# A nanobody against the methyltransferase TehB

A protein surface made largely of loops poses a mixed chemical problem: a binder must cover exposed hydrophobic side chains while leaving the polar groups between them either hydrated or hydrogen bonded. Here that surface belongs to TehB, a putative S-adenosyl-L-methionine-dependent methyltransferase from Pseudomonadota, and the binder is a nanobody. All structures and changes in binding described here come from computation, and none from measurement.

Target sequence, possibly one domain of the protein: MNKATYFNEKYGMTVTHSAVVATVEEHGVKPTTALDLGCGQGRNALYLALNGFDVTACDYNPSGVSQLADLAAHENLPMNTLTYDMNQAQIQGEYGLMVATVVFMFLQRERVPAILADMQAHTVSGGYNLIVSAMDTADYPCHMPFSFTFKENELREYYADWEMVEYREEIGSMHARDANGNPVQLKFVTMLARKP

Starting nanobody: QVQLQESGGGLVQAGDSLRLSCAASGRSIEDLLMGWFRQAPGKEREFVAASKLIDFYADSVKGRFTISRNNAKNTVYLQMNSLKPEDTAVYYCVAIDISGFDGDPTPSIIDYWGQGTQVTVSS

Residues are numbered sequentially along each chain, without an antibody numbering scheme. Each candidate is made from the best design so far, called the working design, and compared with it. Mutations are always in the nanobody.

1. The first candidate carries I96P in CDR3, where isoleucine rests against the target's M144 and P145. It is expected to be a much weaker binder and is dropped. Proline touches the same residues, and the binder's E30 gains a hydrogen bond to target N61, so the contacts do not explain the loss. Proline may strain the backbone at the base of the loop.

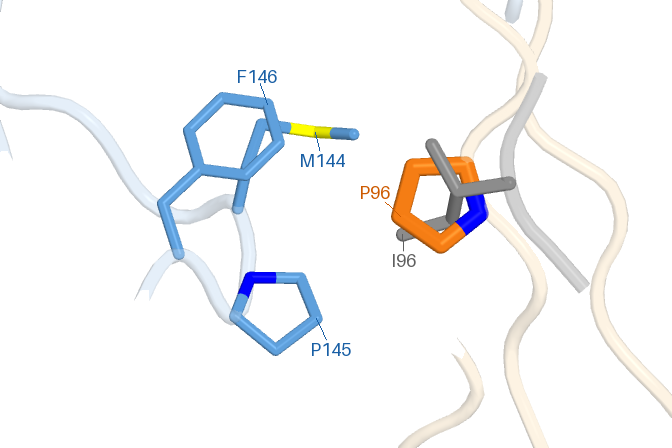
I96P beside target M144, P145 and F146, with the old side chain in gray, the new one in orange and target residues in blue. These views use one predicted model apiece and draw its polar contacts as dashes; the text goes by what most predictions agree on, which may be fewer bonds.

2. L33E in CDR1 is paired with I96L. L33 lies against the target's F106, P145 and F146, and I96 against M144 and P145. Predicted binding is reduced, and neither mutation is kept. L96 retains its partners, but E33 loses F146, and the binder's I109 loses its backbone hydrogen bond with target H175. A carboxylate probably suits this nonpolar patch poorly, though either mutation could be responsible.

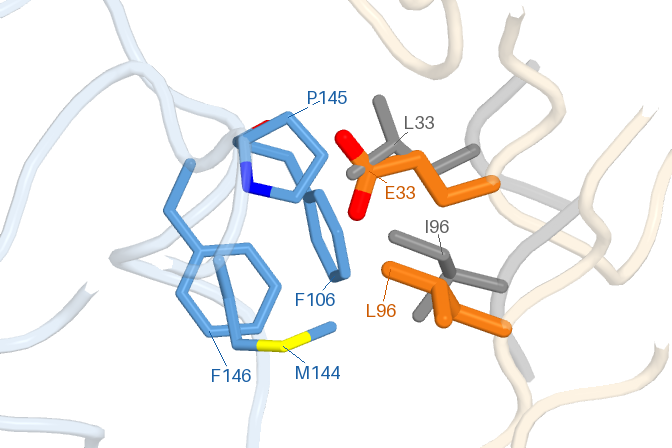
L33E and I96L with target F106, M144, P145 and F146.

3. A50V enlarges a CDR2 residue that only grazes the target's P145. The mutation is predicted to weaken binding greatly and is discarded. No reliable arrangement of the complex emerges, so new contacts cannot be described. There may be little room here for anything larger than a methyl group.

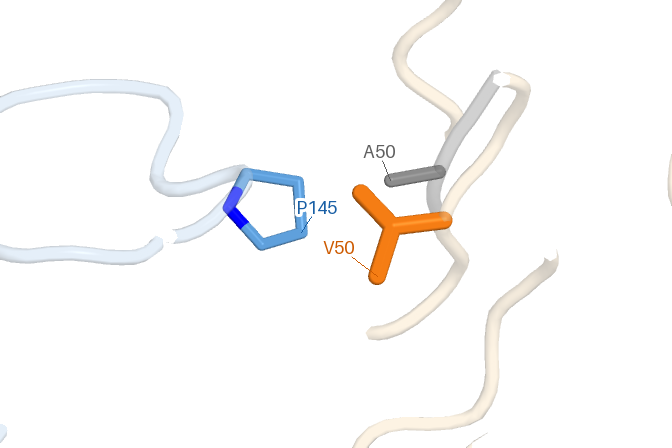
A50V near target P145.

4. P107R replaces a CDR3 proline that contacts the target's F188. Predicted binding is improved, and this candidate becomes the working design. R107 lies against target V15 instead. Elsewhere in the loop, the backbone of S99 bonds to target R43, D102 reaches H17 and S108 reaches M174, while T106 leaves G172. Removing the proline's constraint plausibly lets CDR3 settle differently; no salt bridge from the arginine is evident.

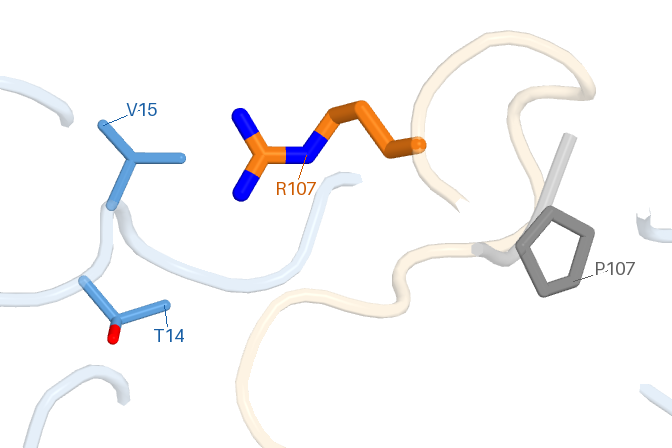
P107R with target T14 and V15, the old binder laid onto the new pose.

5. Two CDR3 aspartates change in D102G and D111Y. D102 touches the target's H17 and S18 and bonds to S18 through its backbone, while D111 touches A176 and bonds to its backbone. The candidate is expected to be a weaker binder and is set aside. G102 makes a backbone hydrogen bond to H17, and Y111 meets M144, R177 and D178. The pose shifts, drawing the framework toward target A179 and N180 and separating the binder's F37 from P145 and I96 from M144. That displacement may be the cost, but it cannot be assigned to one mutation.

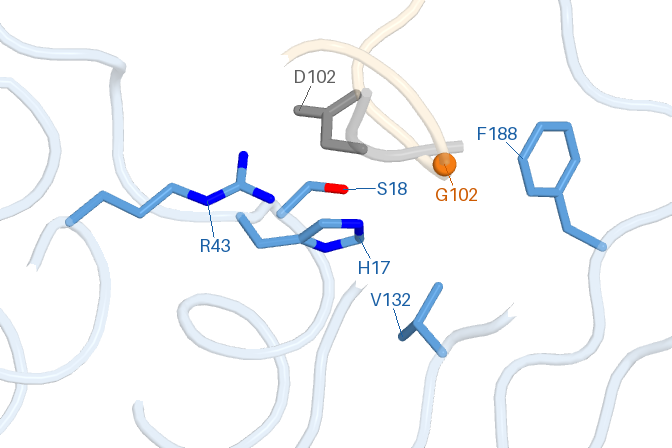
D102G with target H17, S18, R43, V132 and F188.

6. S108V alters a CDR3 serine that touches the target's M174. Predicted binding is essentially unchanged, so serine stays. Valine contacts S173, M174 and H175, and the binder's D111 also reaches M174. The position seems to accept either small side chain, with no evident reward for the extra nonpolar contact.

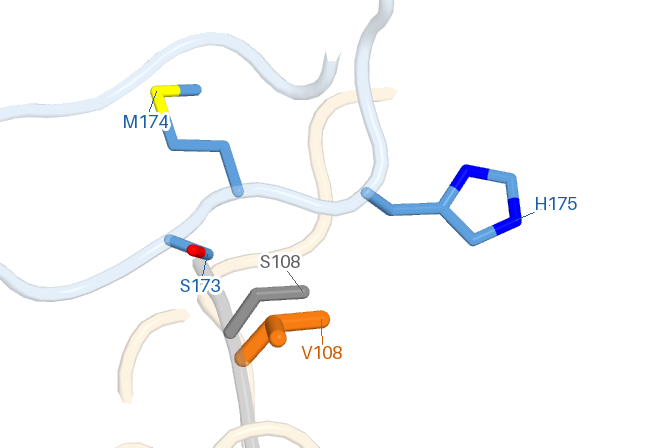
S108V beside target S173, M174 and H175.

7. L33I swaps leucine for its isomer against the target's F106, P145 and F146. This is predicted to weaken binding sharply, and leucine is retained. Isoleucine misses P145, and although the binder's F101 gains M174, E30 loses N61, I98 loses V102 and S99 loses its bond to R43. Both replacements tried here cover only part of the patch, suggesting that leucine's shape matters as well as its hydrophobicity.

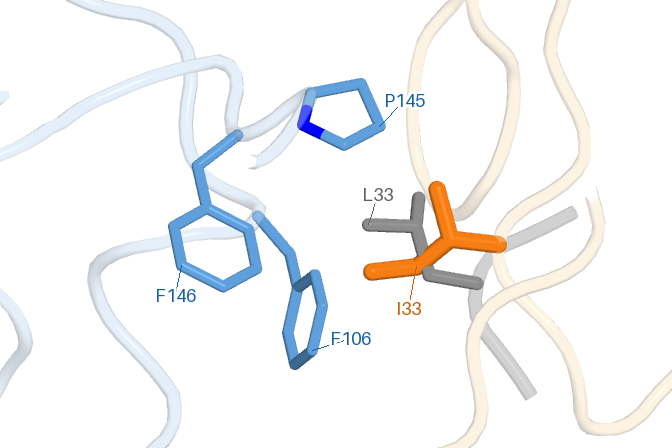
L33I against target F106, P145 and F146.

8. In CDR2, L53F replaces a leucine lying against the target's Y60 and F106. No appreciable change in binding is predicted, and the working design stands. Phenylalanine keeps both partners and adds V103 and L107. There appears to be room for a ring, but leucine may already supply the useful burial.

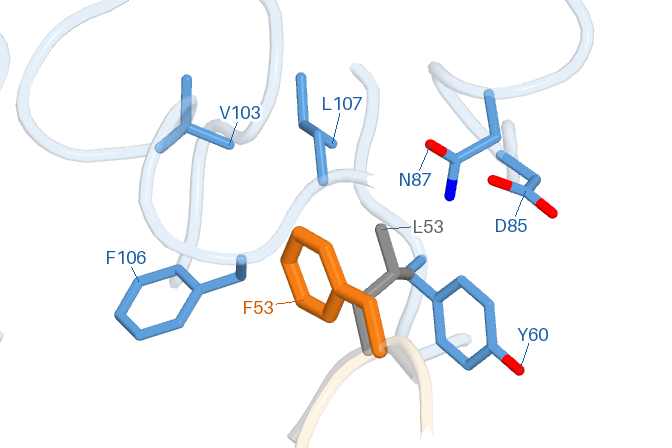
L53F among target Y60, D85, N87, V103, F106 and L107.

9. A50K and L53M come together in CDR2, where A50 touches the target's P145 and L53 touches Y60 and F106. Predicted binding is greatly reduced, and both are dropped. K50 still meets P145, while M53 adds L107 and a backbone hydrogen bond to Y60. However, the binder's L33 loses P145 and E30 loses N61. Since position 53 tolerates phenylalanine and position 50 fares badly with valine, lysine is the likelier cause, though it is not tested alone.

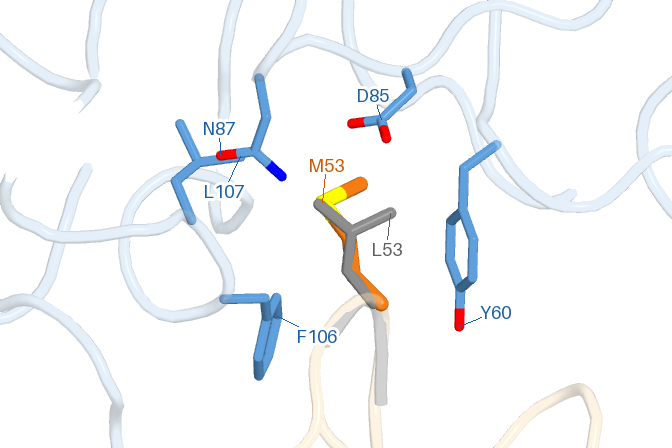
L53M with target Y60, D85, N87, F106 and L107.

10. D111M removes the CDR3 aspartate that touches the target's A176 and bonds to its backbone. The candidate is expected to be a stronger binder and is adopted as the working design. Methionine gives up the hydrogen bond but spans A176 and M144. A flexible, uncharged chain probably fits between these nonpolar groups without the cost of stripping water from a carboxylate.

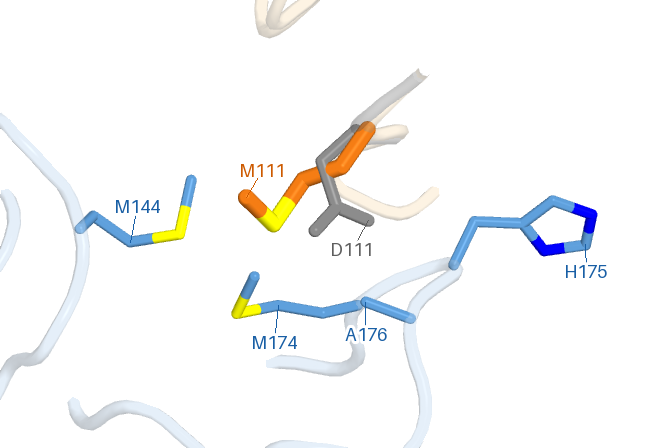
D111M with target M144, M174, H175 and A176.

11. P105G replaces a CDR3 proline in glancing contact with the target's S173. Predicted binding stays about level, and the mutation is not taken up. Glycine brushes S173 and H175, and the binder's F101 gains M174. The proline ring apparently contributes little at this peripheral position.

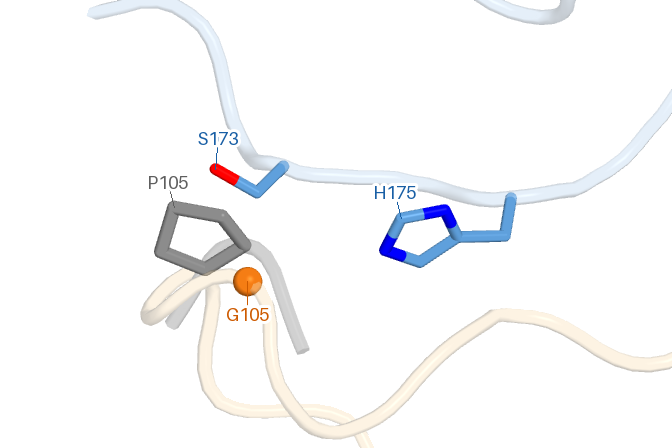
P105G near target S173 and H175.

12. M111Y puts an aromatic ring in place of the methionine that spans the target's M144 and A176. A much weaker binder is expected, so methionine remains. Tyrosine keeps M144 but trades A176 for D178. The framework approaches A179 and N180, as in candidate 5, while the binder's L33 loses F106 and P145 and E30 loses a hydrogen bond to N61. The rigid ring may lever the nanobody away from the hydrophobic patch.

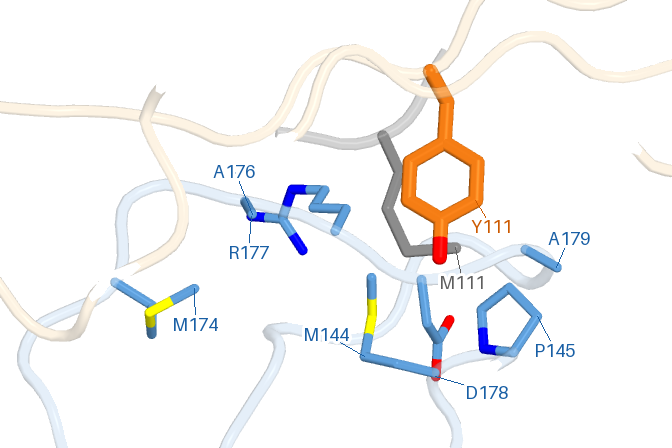
M111Y with target M144, P145, M174 and A176 through A179.

13. S99Y enlarges a CDR3 residue whose backbone bonds to the target's R43. It is predicted to weaken binding and is left behind. Tyrosine lies against R43, but the backbone bonds to that arginine from both position 99 and F101 disappear. F101 also leaves G172, and D102 loses a hydrogen bond to S18. The bulk probably disturbs the loop's polar anchoring, which new framework contacts with A179 and N180 do not offset.

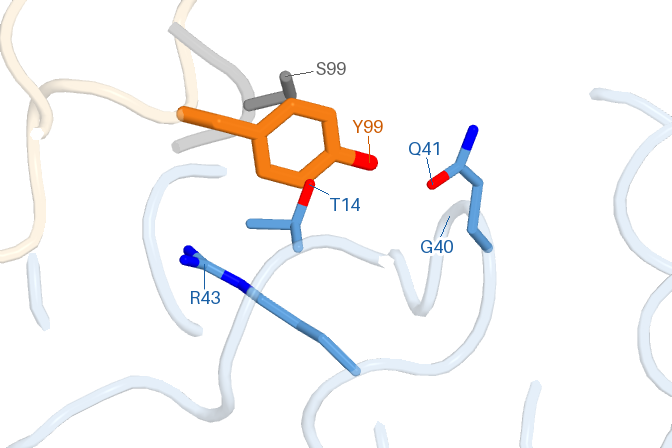
S99Y with target T14, G40, Q41 and R43.

14. I54V shortens a CDR2 residue touching the target's Q108 and S147, and M111D restores aspartate where methionine meets M144 and A176. Predicted binding is reduced, and the working design is kept. V54 holds only Q108, while D111 merely skims M174 and A176. Given candidate 10, the loss of methionine is probably the main cause, although valine's share is not isolated.

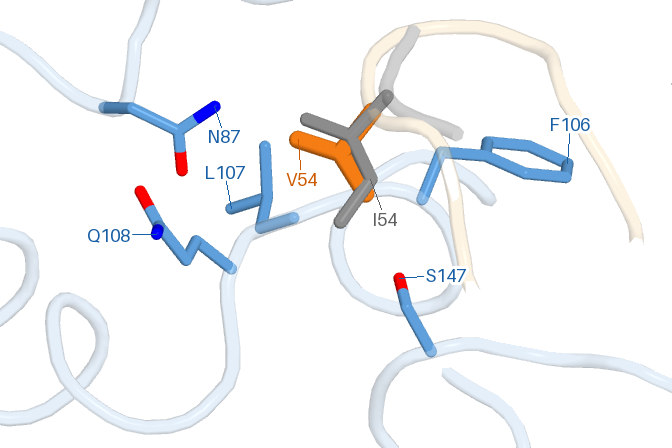
I54V with target N87, F106, L107, Q108 and S147.

15. I96M puts an unbranched chain where isoleucine contacts the target's M144 and P145. Predicted binding is reduced by a wide margin, and isoleucine stays. Methionine reaches on to F146, but the binder's L33 loses that partner, and the hydrogen bonds from F101 to R43 and D102 to S18 vanish. Considered with proline and leucine, this suggests that isoleucine's compact, β-branched shape supports the surrounding loops.

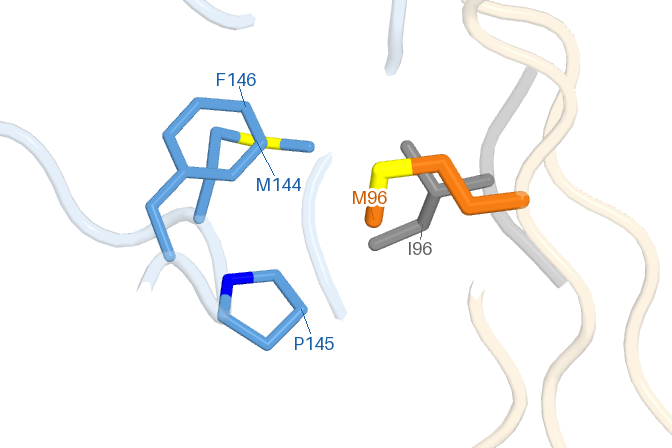
I96M against target M144, P145 and F146.

16. I98T and F101Y each introduce a hydroxyl into CDR3. I98 contacts the target's V102, M105, F106 and F146; F101 contacts G172 and F188, and its backbone bonds to R43. Together they are predicted to strengthen binding, and both enter the working design. T98 gives up V102, which Y101 takes over while keeping the phenylalanine's contacts. New hydrogen bonds join the backbone of the binder's G103 to target S173, and framework W113 to the backbone of R177. The loop may be better seated, but neither mutation can be credited alone.

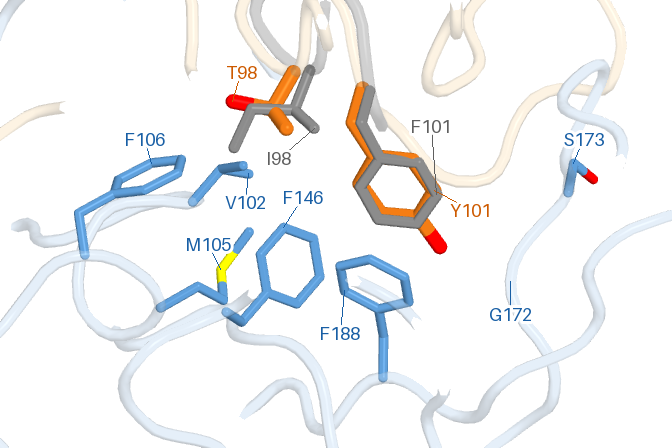
I98T and F101Y with target V102, M105, F106, F146, G172, S173 and F188.

17. I54A trims the CDR2 isoleucine that touches the target's Q108 and S147. Predicted binding is about the same, and the mutation is not carried forward. Alanine keeps Q108 and forms a backbone hydrogen bond with F106, while the binder's L53 bonds to N87 and Y101 exchanges G172 for M174. T98 loses M105, and E30 its bond to N61. These changes may balance, and bulk at position 54 seems dispensable.

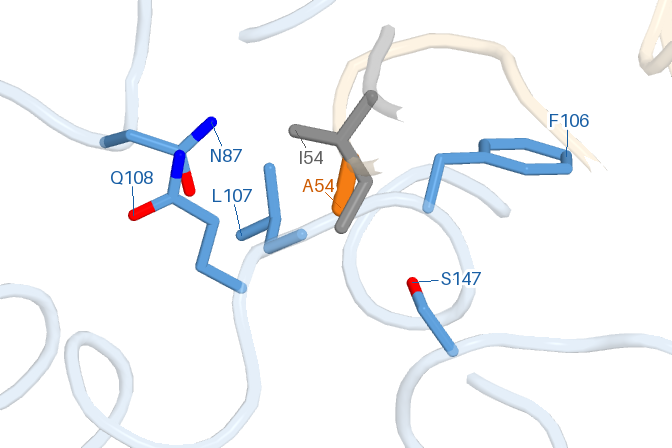
I54A with target N87, F106, L107, Q108 and S147.

The best design overall is candidate 16, which carries I98T, F101Y, P107R and D111M, all in CDR3. It is expected to be a much stronger binder than the starting nanobody, and its interface is modelled with confidence.

Final nanobody: QVQLQESGGGLVQAGDSLRLSCAASGRSIEDLLMGWFRQAPGKEREFVAASKLIDFYADSVKGRFTISRNNAKNTVYLQMNSLKPEDTAVYYCVAIDTSGYDGDPTRSIIMYWGQGTQVTVSS

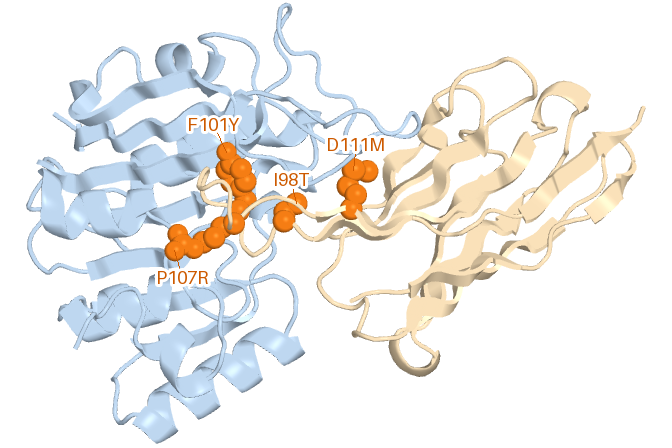
The final complex, with the target in pale blue, the binder in pale orange and side chains that differ from the start as orange spheres.

Against this target, the predictions favor close nonpolar cover of F106, M144, P145 and F146. The binder supplies it with leucine at 33 and isoleucine at 96, supported by F37, F47 and F56, with a small alanine at 50. Flexible methionine at 111 is preferred to aspartate or tyrosine beside target M144 and A176.

They also favor a CDR3 that keeps its hydrogen bonds: from the backbones of S99 and Y101 to target R43, from D102 to H17 and S18, and from G103, P105 and S108 to S173 and H175. Arginine is preferred to proline at 107, and threonine at 98 is favored as a pair with tyrosine at 101. Positions 53, 54, 105 and 108 each tolerate a substitution without predicted gain.

The changes to avoid are larger side chains at 50, tyrosine at 99 or 111, and even conservative replacements at 33 and 96. Added contacts bring no predicted benefit when they come at the expense of the hydrophobic patch or the loop's polar anchors.